Edits to a minibinder against a lophotrochozoan glutaredoxin domain-containing protein

The starting design was a helical minibinder of 80 residues, modelled against a glutaredoxin domain-containing protein from Lophotrochozoa. All structures and binding effects described here came from computation, and none was measured.

Target sequence: MASAIPFVDYKIKQRKVLLFSKTFSPESSMVKSILSQYSLSDKDYEIVEIEKRQDCVQIENYFQFLCLDDSRAVPQLFIDGHYIGGAKQINLLQKSGELKRILKEAHALD

Starting binder sequence: MRERAEEFQRKLKELAKKYPEFKKYEEMIGKGIDYVAKNPRALRRFLEILKEKVARLAKRRPDVPAFKELLEIAKEILSQ

Backbone model:
Amino acid sequence: MASAIPFVDYKIKQRKVLLFSKTFSPESSMVKSILSQYSLSDKDYEIVEIEKRQDCVQIENYFQFLCLDDSRAVPQLFIDGHYIGGAKQINLLQKSGELKRILKEAHALD
Amino acid sequence: MRERAEEFQRKLKELAKKYPEFKKYEEMIGKGIDYVAKNPRALRRFLEILKEKVARLAKRRPDVPAFKELLEIAKEILSQ
């Protein structure tokens, strides 16, 4: 059993807003900046930095199937247990106002 | 466009029956698509991005036939 799958599945269920990220990633930084506009509480929002994890590659491989992301990329955002998207999708949802709606429906905006 | 989302969801569910390793994916994307993209323009853009990602995956993983089949589903839905 790969430890990455249970870990990712647990984190997705544990937090209303979960962001998988790498600290050096410009795309991850952009998404963090977008999400910072919403004043999300630490109880609801968690960032998992994966670059130093021993299972980083396994997590990225899991994203290929879970998120259909061939780049093994971060960021990958999950809200209320649903896959939201990577950097391009998150930016699109922000500009369209859909990201705010999703956060409200998840009760992450208090 | 909502009927296109429902058709995509049905076809993805059928794909997950054929390739059980895609069951989790069907749960993450298929069941959640209405959660992520409520308006027709956002839904079309979401499916366009998905098609682009799957096309790259199908090219990188020819050993995984499910990616090619998923690509064809996305193409069909977007052609409507």

The starting design sat around a single target side chain, L68, in a loop. Binder Y25 from helix 2, L50, K53 and L57 from helix 3, and F67 from helix 4 all lay against that leucine. Each mutant was made by editing the baseline, the best binder up to that point.

1. The mutant with M to L at position 28 and Y to R at position 35 was predicted to bind more weakly than the baseline. Neither helix 2 residue had held a steady target contact. The edits branched a flexible side chain and swapped a ring for a positive charge, but the mutant could not be placed reliably, so contacts offered no explanation.

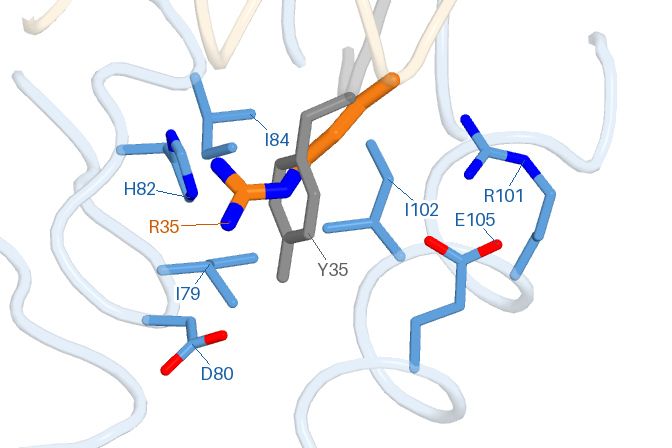
Y to R at position 35, overlaid on the earlier pose near target D80, H82 and R101, with the old side chain gray, the new one orange and target residues blue. Throughout, dashed lines are the polar contacts of just the one model drawn; only those that persist from model to model count as bonds in the text.

2. For V to L at position 64 and L to F at position 70, the computed verdict was detrimental. Binder V64, in a loop, had no stable contact, while L70 in helix 4 only grazed target L68. Both side chains grew, yet no dependable pose emerged to show the extra bulk being used.

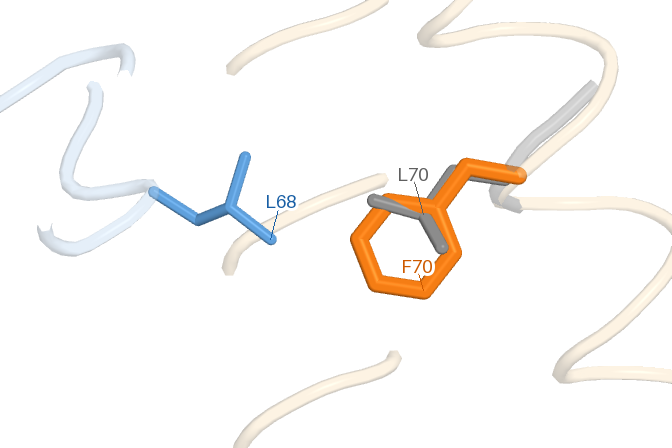
L to F at position 70, overlaid on the earlier pose beside target L68.

3. R to I at position 45, I to Q at position 49 and F to W at position 67 likely loosened binding, according to the prediction. The two helix 3 residues had lacked regular contacts, but binder F67 had rested against target L68. A larger ring may have fitted poorly there, though the mutant's placement was too uncertain to tell.

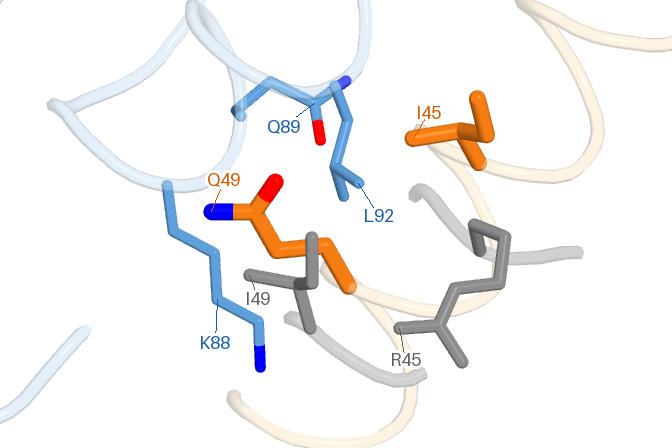
R to I at position 45 and I to Q at position 49, with target K88, Q89 and L92.

4. Carrying Y to S at position 35, L to I at position 50 and F to T at position 67, the binder was predicted to underperform the baseline. Binder L50 and F67 had both touched target L68, while Y35 had no lasting contact. Reshaping one and shrinking the other plausibly disturbed the leucine's nonpolar surroundings, but no reliable pose confirmed this.

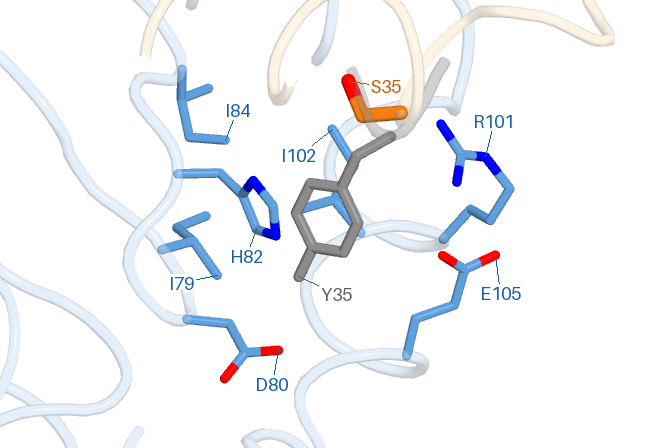
Y to S at position 35, overlaid on the earlier pose near target D80, H82 and I84.

5. The mutant with G to H at position 32 and F to V at position 46 was a weaker predicted binder. One ring was added to helix 2 and another removed from helix 3, neither at a steady contact. The binder's position became uncertain, leaving the cause open.

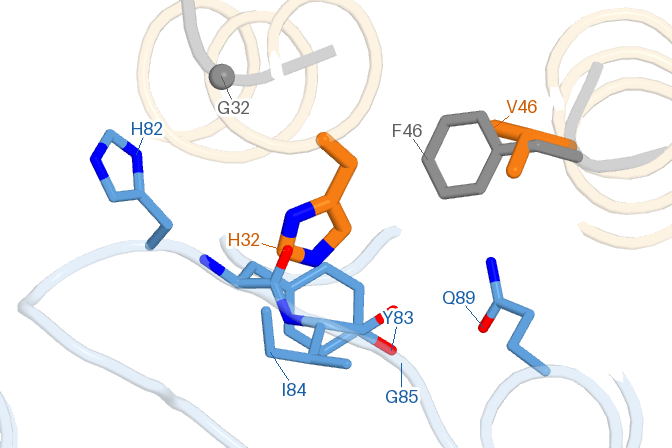
G to H at position 32 and F to V at position 46, overlaid on the earlier pose near target H82, Y83 and I84.

6. K to N at position 24 with V to L at position 64 was judged harmful to predicted binding. Neither original residue had engaged the target consistently, and the mutant found no convincing pose. Asparagine tends to destabilize helices, but L64 had also appeared in mutant 2, so neither edit could be singled out.

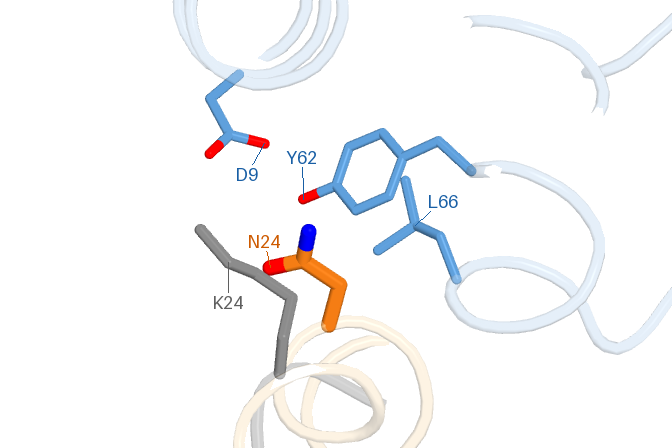
K to N at position 24, overlaid on the earlier pose near target D9, Y62 and L66.

7. Y to E at position 35, A to E at position 42 and K to R at position 53 were expected to make a looser binder. Of the three, only binder K53 had contacted the target, at L68. Arginine kept that charge while the glutamates added negative ones, and without a trustworthy pose their effects could not be traced.

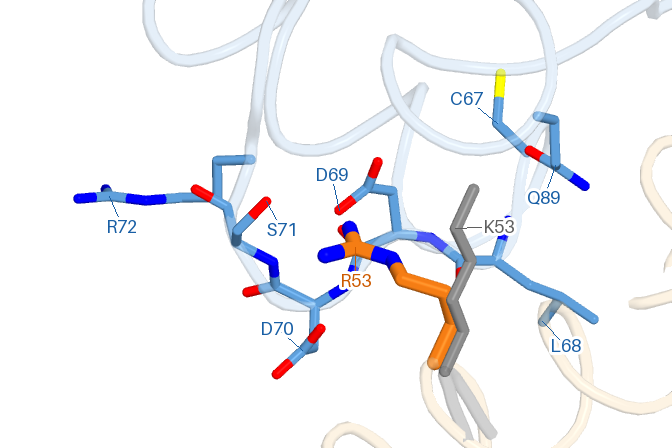
K to R at position 53, overlaid on the earlier pose near target L68, D69 and D70.

8. With I to L at position 49, R to Q at position 56 and R to N at position 60, the binder fell short of the baseline in the prediction. These edits removed two positive charges from helix 3. None replaced a stable contact, and the unresolved pose left the loss unexplained.

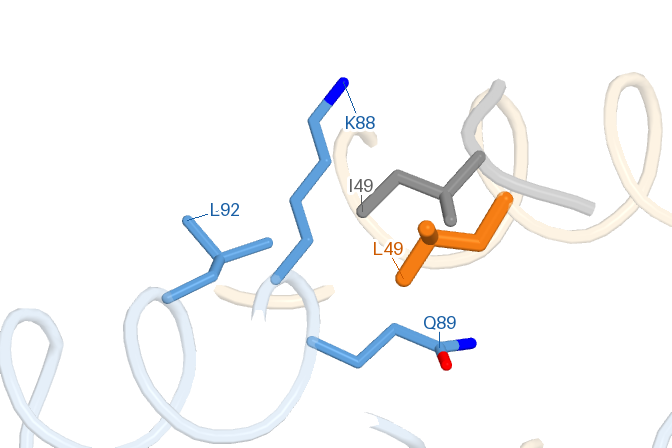
I to L at position 49, overlaid on the earlier pose near target K88, Q89 and L92.

9. The mutant with K to I at position 24, M to Q at position 28 and R to K at position 60 was modelled as a weaker binder. None of these residues had touched the target steadily. Helix 2 gained a branched nonpolar side chain and a polar one a turn later, but no well-defined complex resulted.

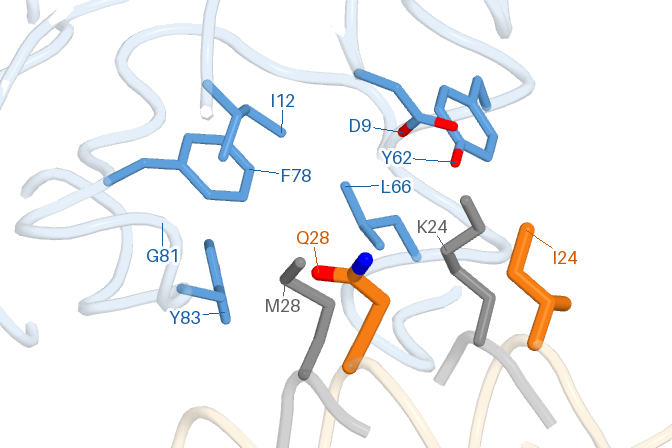
M to Q at position 28 and K to I at position 24, with target D9, I12, L66 and Y83.

10. For F to D at position 46 and K to E at position 53, the predicted effect was detrimental. Binder F46 had no regular contact, whereas K53 had leaned on target L68. A reversed charge at position 53 might have been repelled by target D69 and D70, though the placement was too doubtful to check.

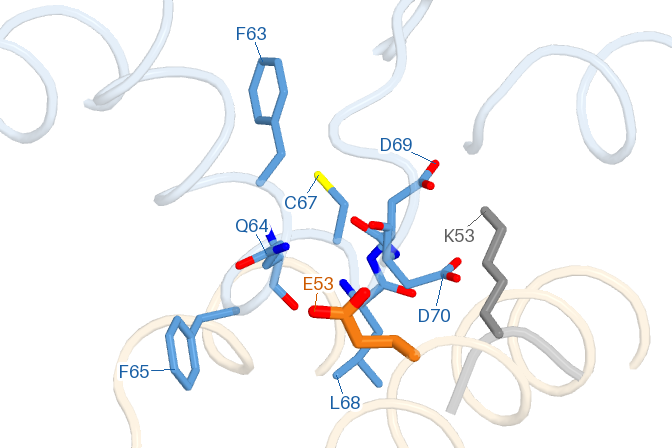
K to E at position 53, overlaid on the earlier pose near target L68, D69 and D70.

11. A to K at position 42, K to R at position 53 and L to V at position 57 likely loosened the modelled interaction. Binder K53 and L57 had flanked target L68, while A42 had no firm contact. Valine is shorter than leucine and less suited to helices, which may have mattered, but the mutant had no reliable pose.

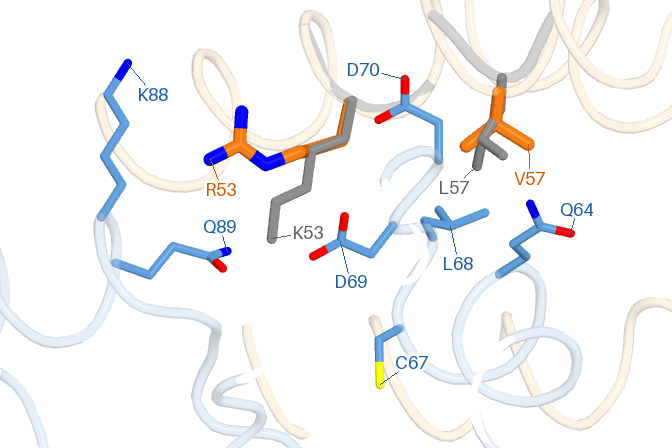
K to R at position 53 and L to V at position 57, overlaid on the earlier pose near target Q64, L68 and D70.

12. Carrying A to L at position 37, A to I at position 42 and F to M at position 67, the binder was computed to trail the baseline. Two alanines without steady contacts grew larger, and the ring against target L68 became a flexible chain. The added nonpolar surface yielded no settled pose to interpret.

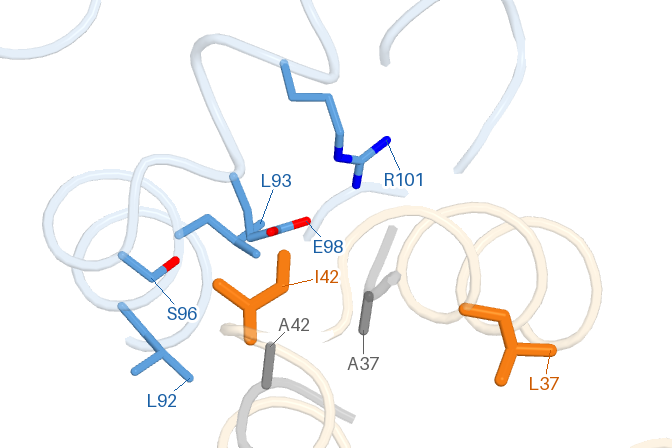
A to I at position 42 and A to L at position 37, overlaid on the earlier pose near target L92, L93 and R101.

13. The mutant with F to L at position 22 and K to W at position 24 was predicted to be the weaker binder. Neither helix 2 residue had kept a target contact. Tryptophan offered a broad nonpolar face, but the complex was too uncertain to show where it went, and the starting design remained the baseline.

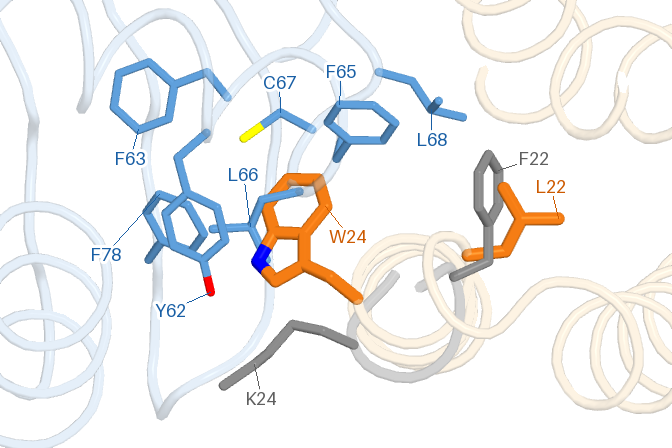
K to W at position 24 and F to L at position 22, overlaid on the earlier pose near target Y62, F65 and L66.

14. For K to M at position 24, Y to M at position 25 and G to D at position 32, the computed verdict was strongly beneficial, and this mutant became the baseline. The pose shifted, bringing helix 2 against the target. Where K24 had lacked a stable contact, M24 nestled against target D9, I12, K13 and L66. M25 kept the tyrosine's contact with target L68 and added L66, and D32 made a hydrogen bond to target H82 that glycine had not. Binder E21 also reached target I5 and F65, and M28 reached H82. The broader interface probably explained the gain, though no edit could be credited alone. Methionine's slim, flexible chain may have suited position 24, since isoleucine and tryptophan had not helped there in other combinations.

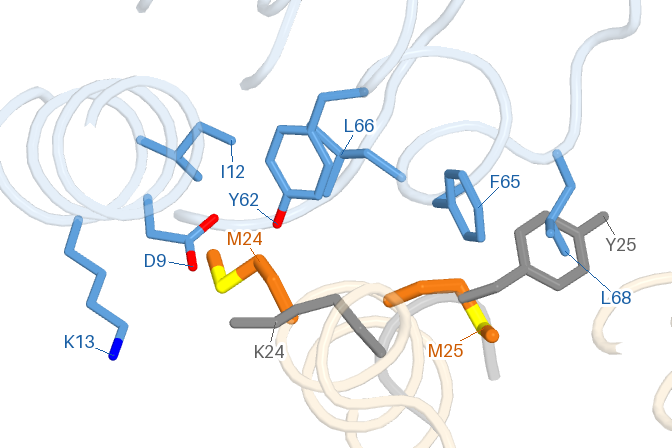
K to M at position 24 and Y to M at position 25, with target D9, I12, K13, L66 and L68.

15. M to F at position 25, M to L at position 28 and L to Y at position 57 were predicted to make binding far looser. F25 touched target F65 and L66 but let go of L68. M28 had spanned target L66, F78, G81, H82 and Y83, whereas L28 reached only L66. Y57 gave up target Q64, L68 and D70 packing for contact with F65 and hydrogen bonds to the Q64 and F65 backbone. Binder V54 lost L68, R60 lost D70 and E21 lost F65. Although binder F46 and I49 picked up L68 and K53 bonded to the Q64 backbone, these gains apparently could not replace the original fit.

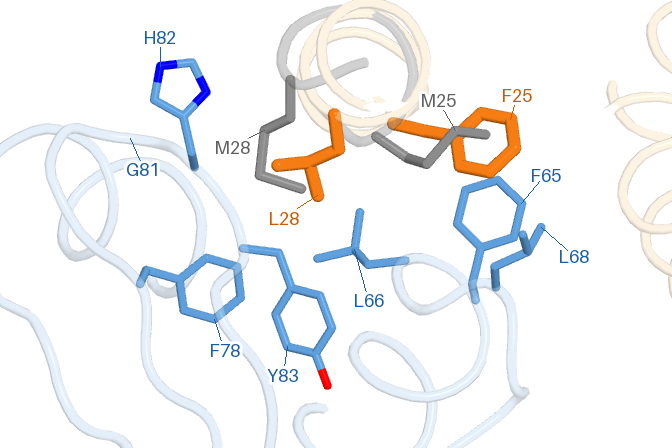
M to L at position 28 and M to F at position 25, with target F65, L66, L68, H82 and Y83.

16. Carrying M to Y at position 28, D to A at position 32 and V to I at position 54, the binder underperformed the baseline in predicted binding. Y28 retained only target H82 and Y83 from the methionine's wider patch. A32 could not make the hydrogen bond to H82, and I54 in helix 3 merely brushed target L68, which valine had met more fully. Binder L50 and L70 also lost L68, and V64 lost F65. Both the missing polar bond and the thinner packing could have contributed.

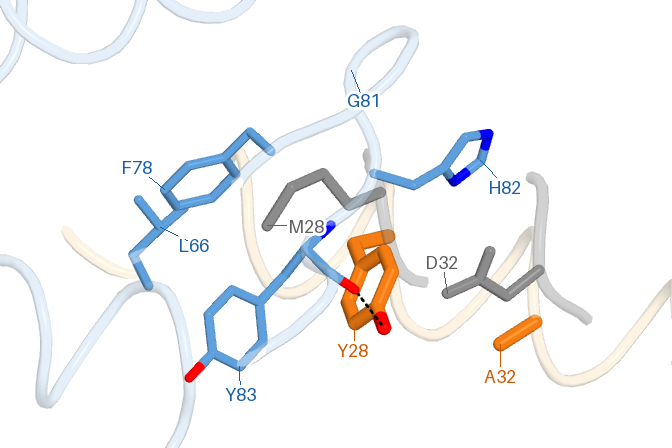
M to Y at position 28 and D to A at position 32, with target L66, F78, H82 and Y83.

17. The mutant with V to Y at position 36 and E to R at position 48 was a stronger predicted binder and became the baseline. Neither position, in helices 2 and 3 respectively, held a steady target contact before or after. Elsewhere, binder K31 gained a salt bridge and a backbone hydrogen bond with target D80, and E21 met Y62, while M25 lost L66 and M28 lost L66 and F78. The edits may have adjusted how the helices sat, but the contacts did not show how.

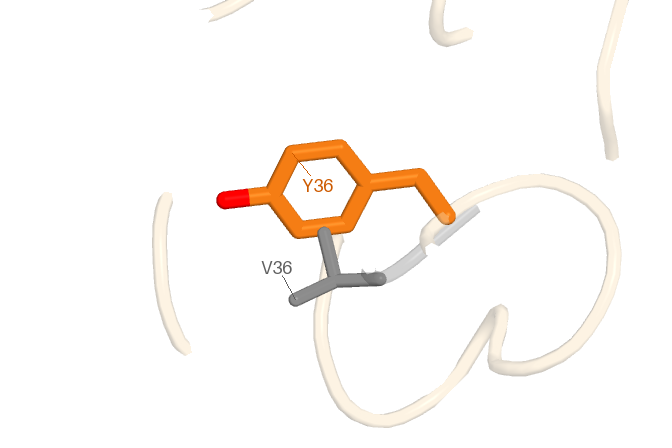
V to Y at position 36, with the old binder overlaid on the new pose and no target residue close enough to draw.

18. For A to V at position 66 and F to L at position 67, the predicted effect was strongly detrimental. In helix 4, V66 pressed against target F65, which alanine had only skimmed, and L67 kept the phenylalanine's contact with it. Binder M25 gained target F65 and L66, and M28 regained F78. However, K31 lost its salt bridge to D80, E21 lost Y62 and L50 lost L68. A branched neighbour and a missing ring may have reseated the binder on F65 at the expense of contacts farther away.

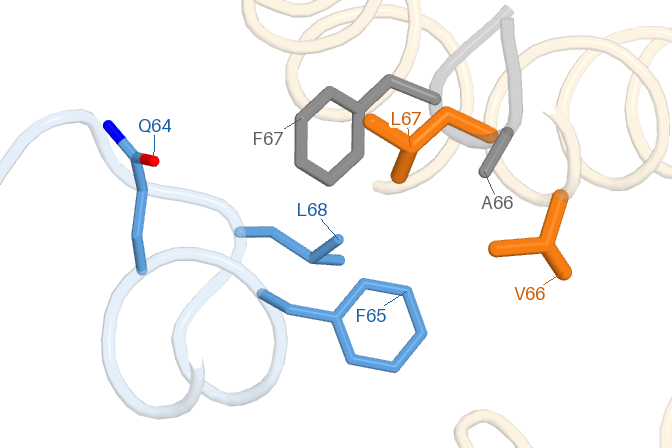
F to L at position 67 and A to V at position 66, with target Q64, F65 and L68.

The best design overall was mutant 17, which carried M24, M25, D32, Y36 and R48. It was predicted to bind far better than the start, with a confidently modelled interface.

Final binder sequence: MRERAEEFQRKLKELAKKYPEFKMMEEMIGKDIDYYAKNPRALRRFLRILKEKVARLAKRRPDVPAFKELLEIAKEILSQ

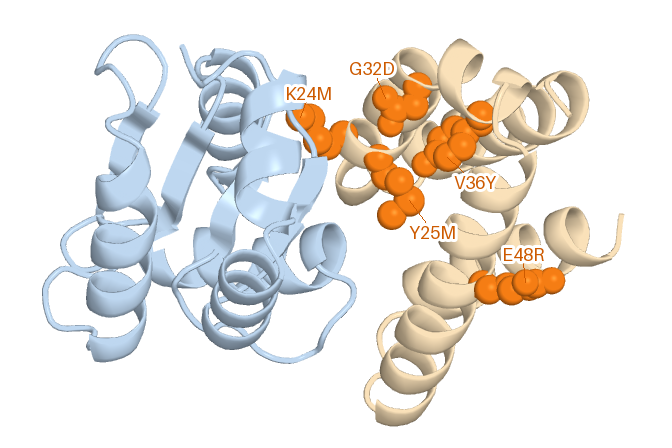
The whole final complex, with the target pale blue, the binder pale orange and side chains that differ from the start as orange spheres.

The predictions favored a binder that enclosed target L68 and also reached well beyond it. Binder M25, L50, L57 and L70 supplied nonpolar side chains around that leucine, joined by K53, which also bonded to the target C67 backbone. Target F65 was covered by binder E21, F22, V64 and F67. Along helix 2, the favored design had flexible methionines at position 24, against target I12 and L66 and their neighbours, and at position 28, against G81 and H82.

Around this core, the predictions favored complementary polar partners: binder D32 for target H82, K31 for D80, E27 for K13 and R60 for D70. Binder R61 bonded to target Q64 but lay near the like charge of R72, a possible liability that no mutant tested. Y36 and R48 were favored as a pair despite making no steady contact.

The predictions disfavored combinations that replaced M28 with leucine, glutamine or tyrosine, removed D32, put rings at positions 25 and 57, or changed F67. Because edits always came in groups, these were cautions about combinations and did not establish any single residue's effect. New contacts were not enough when the packing around target L68 or the polar bonds to D80 and H82 gave way.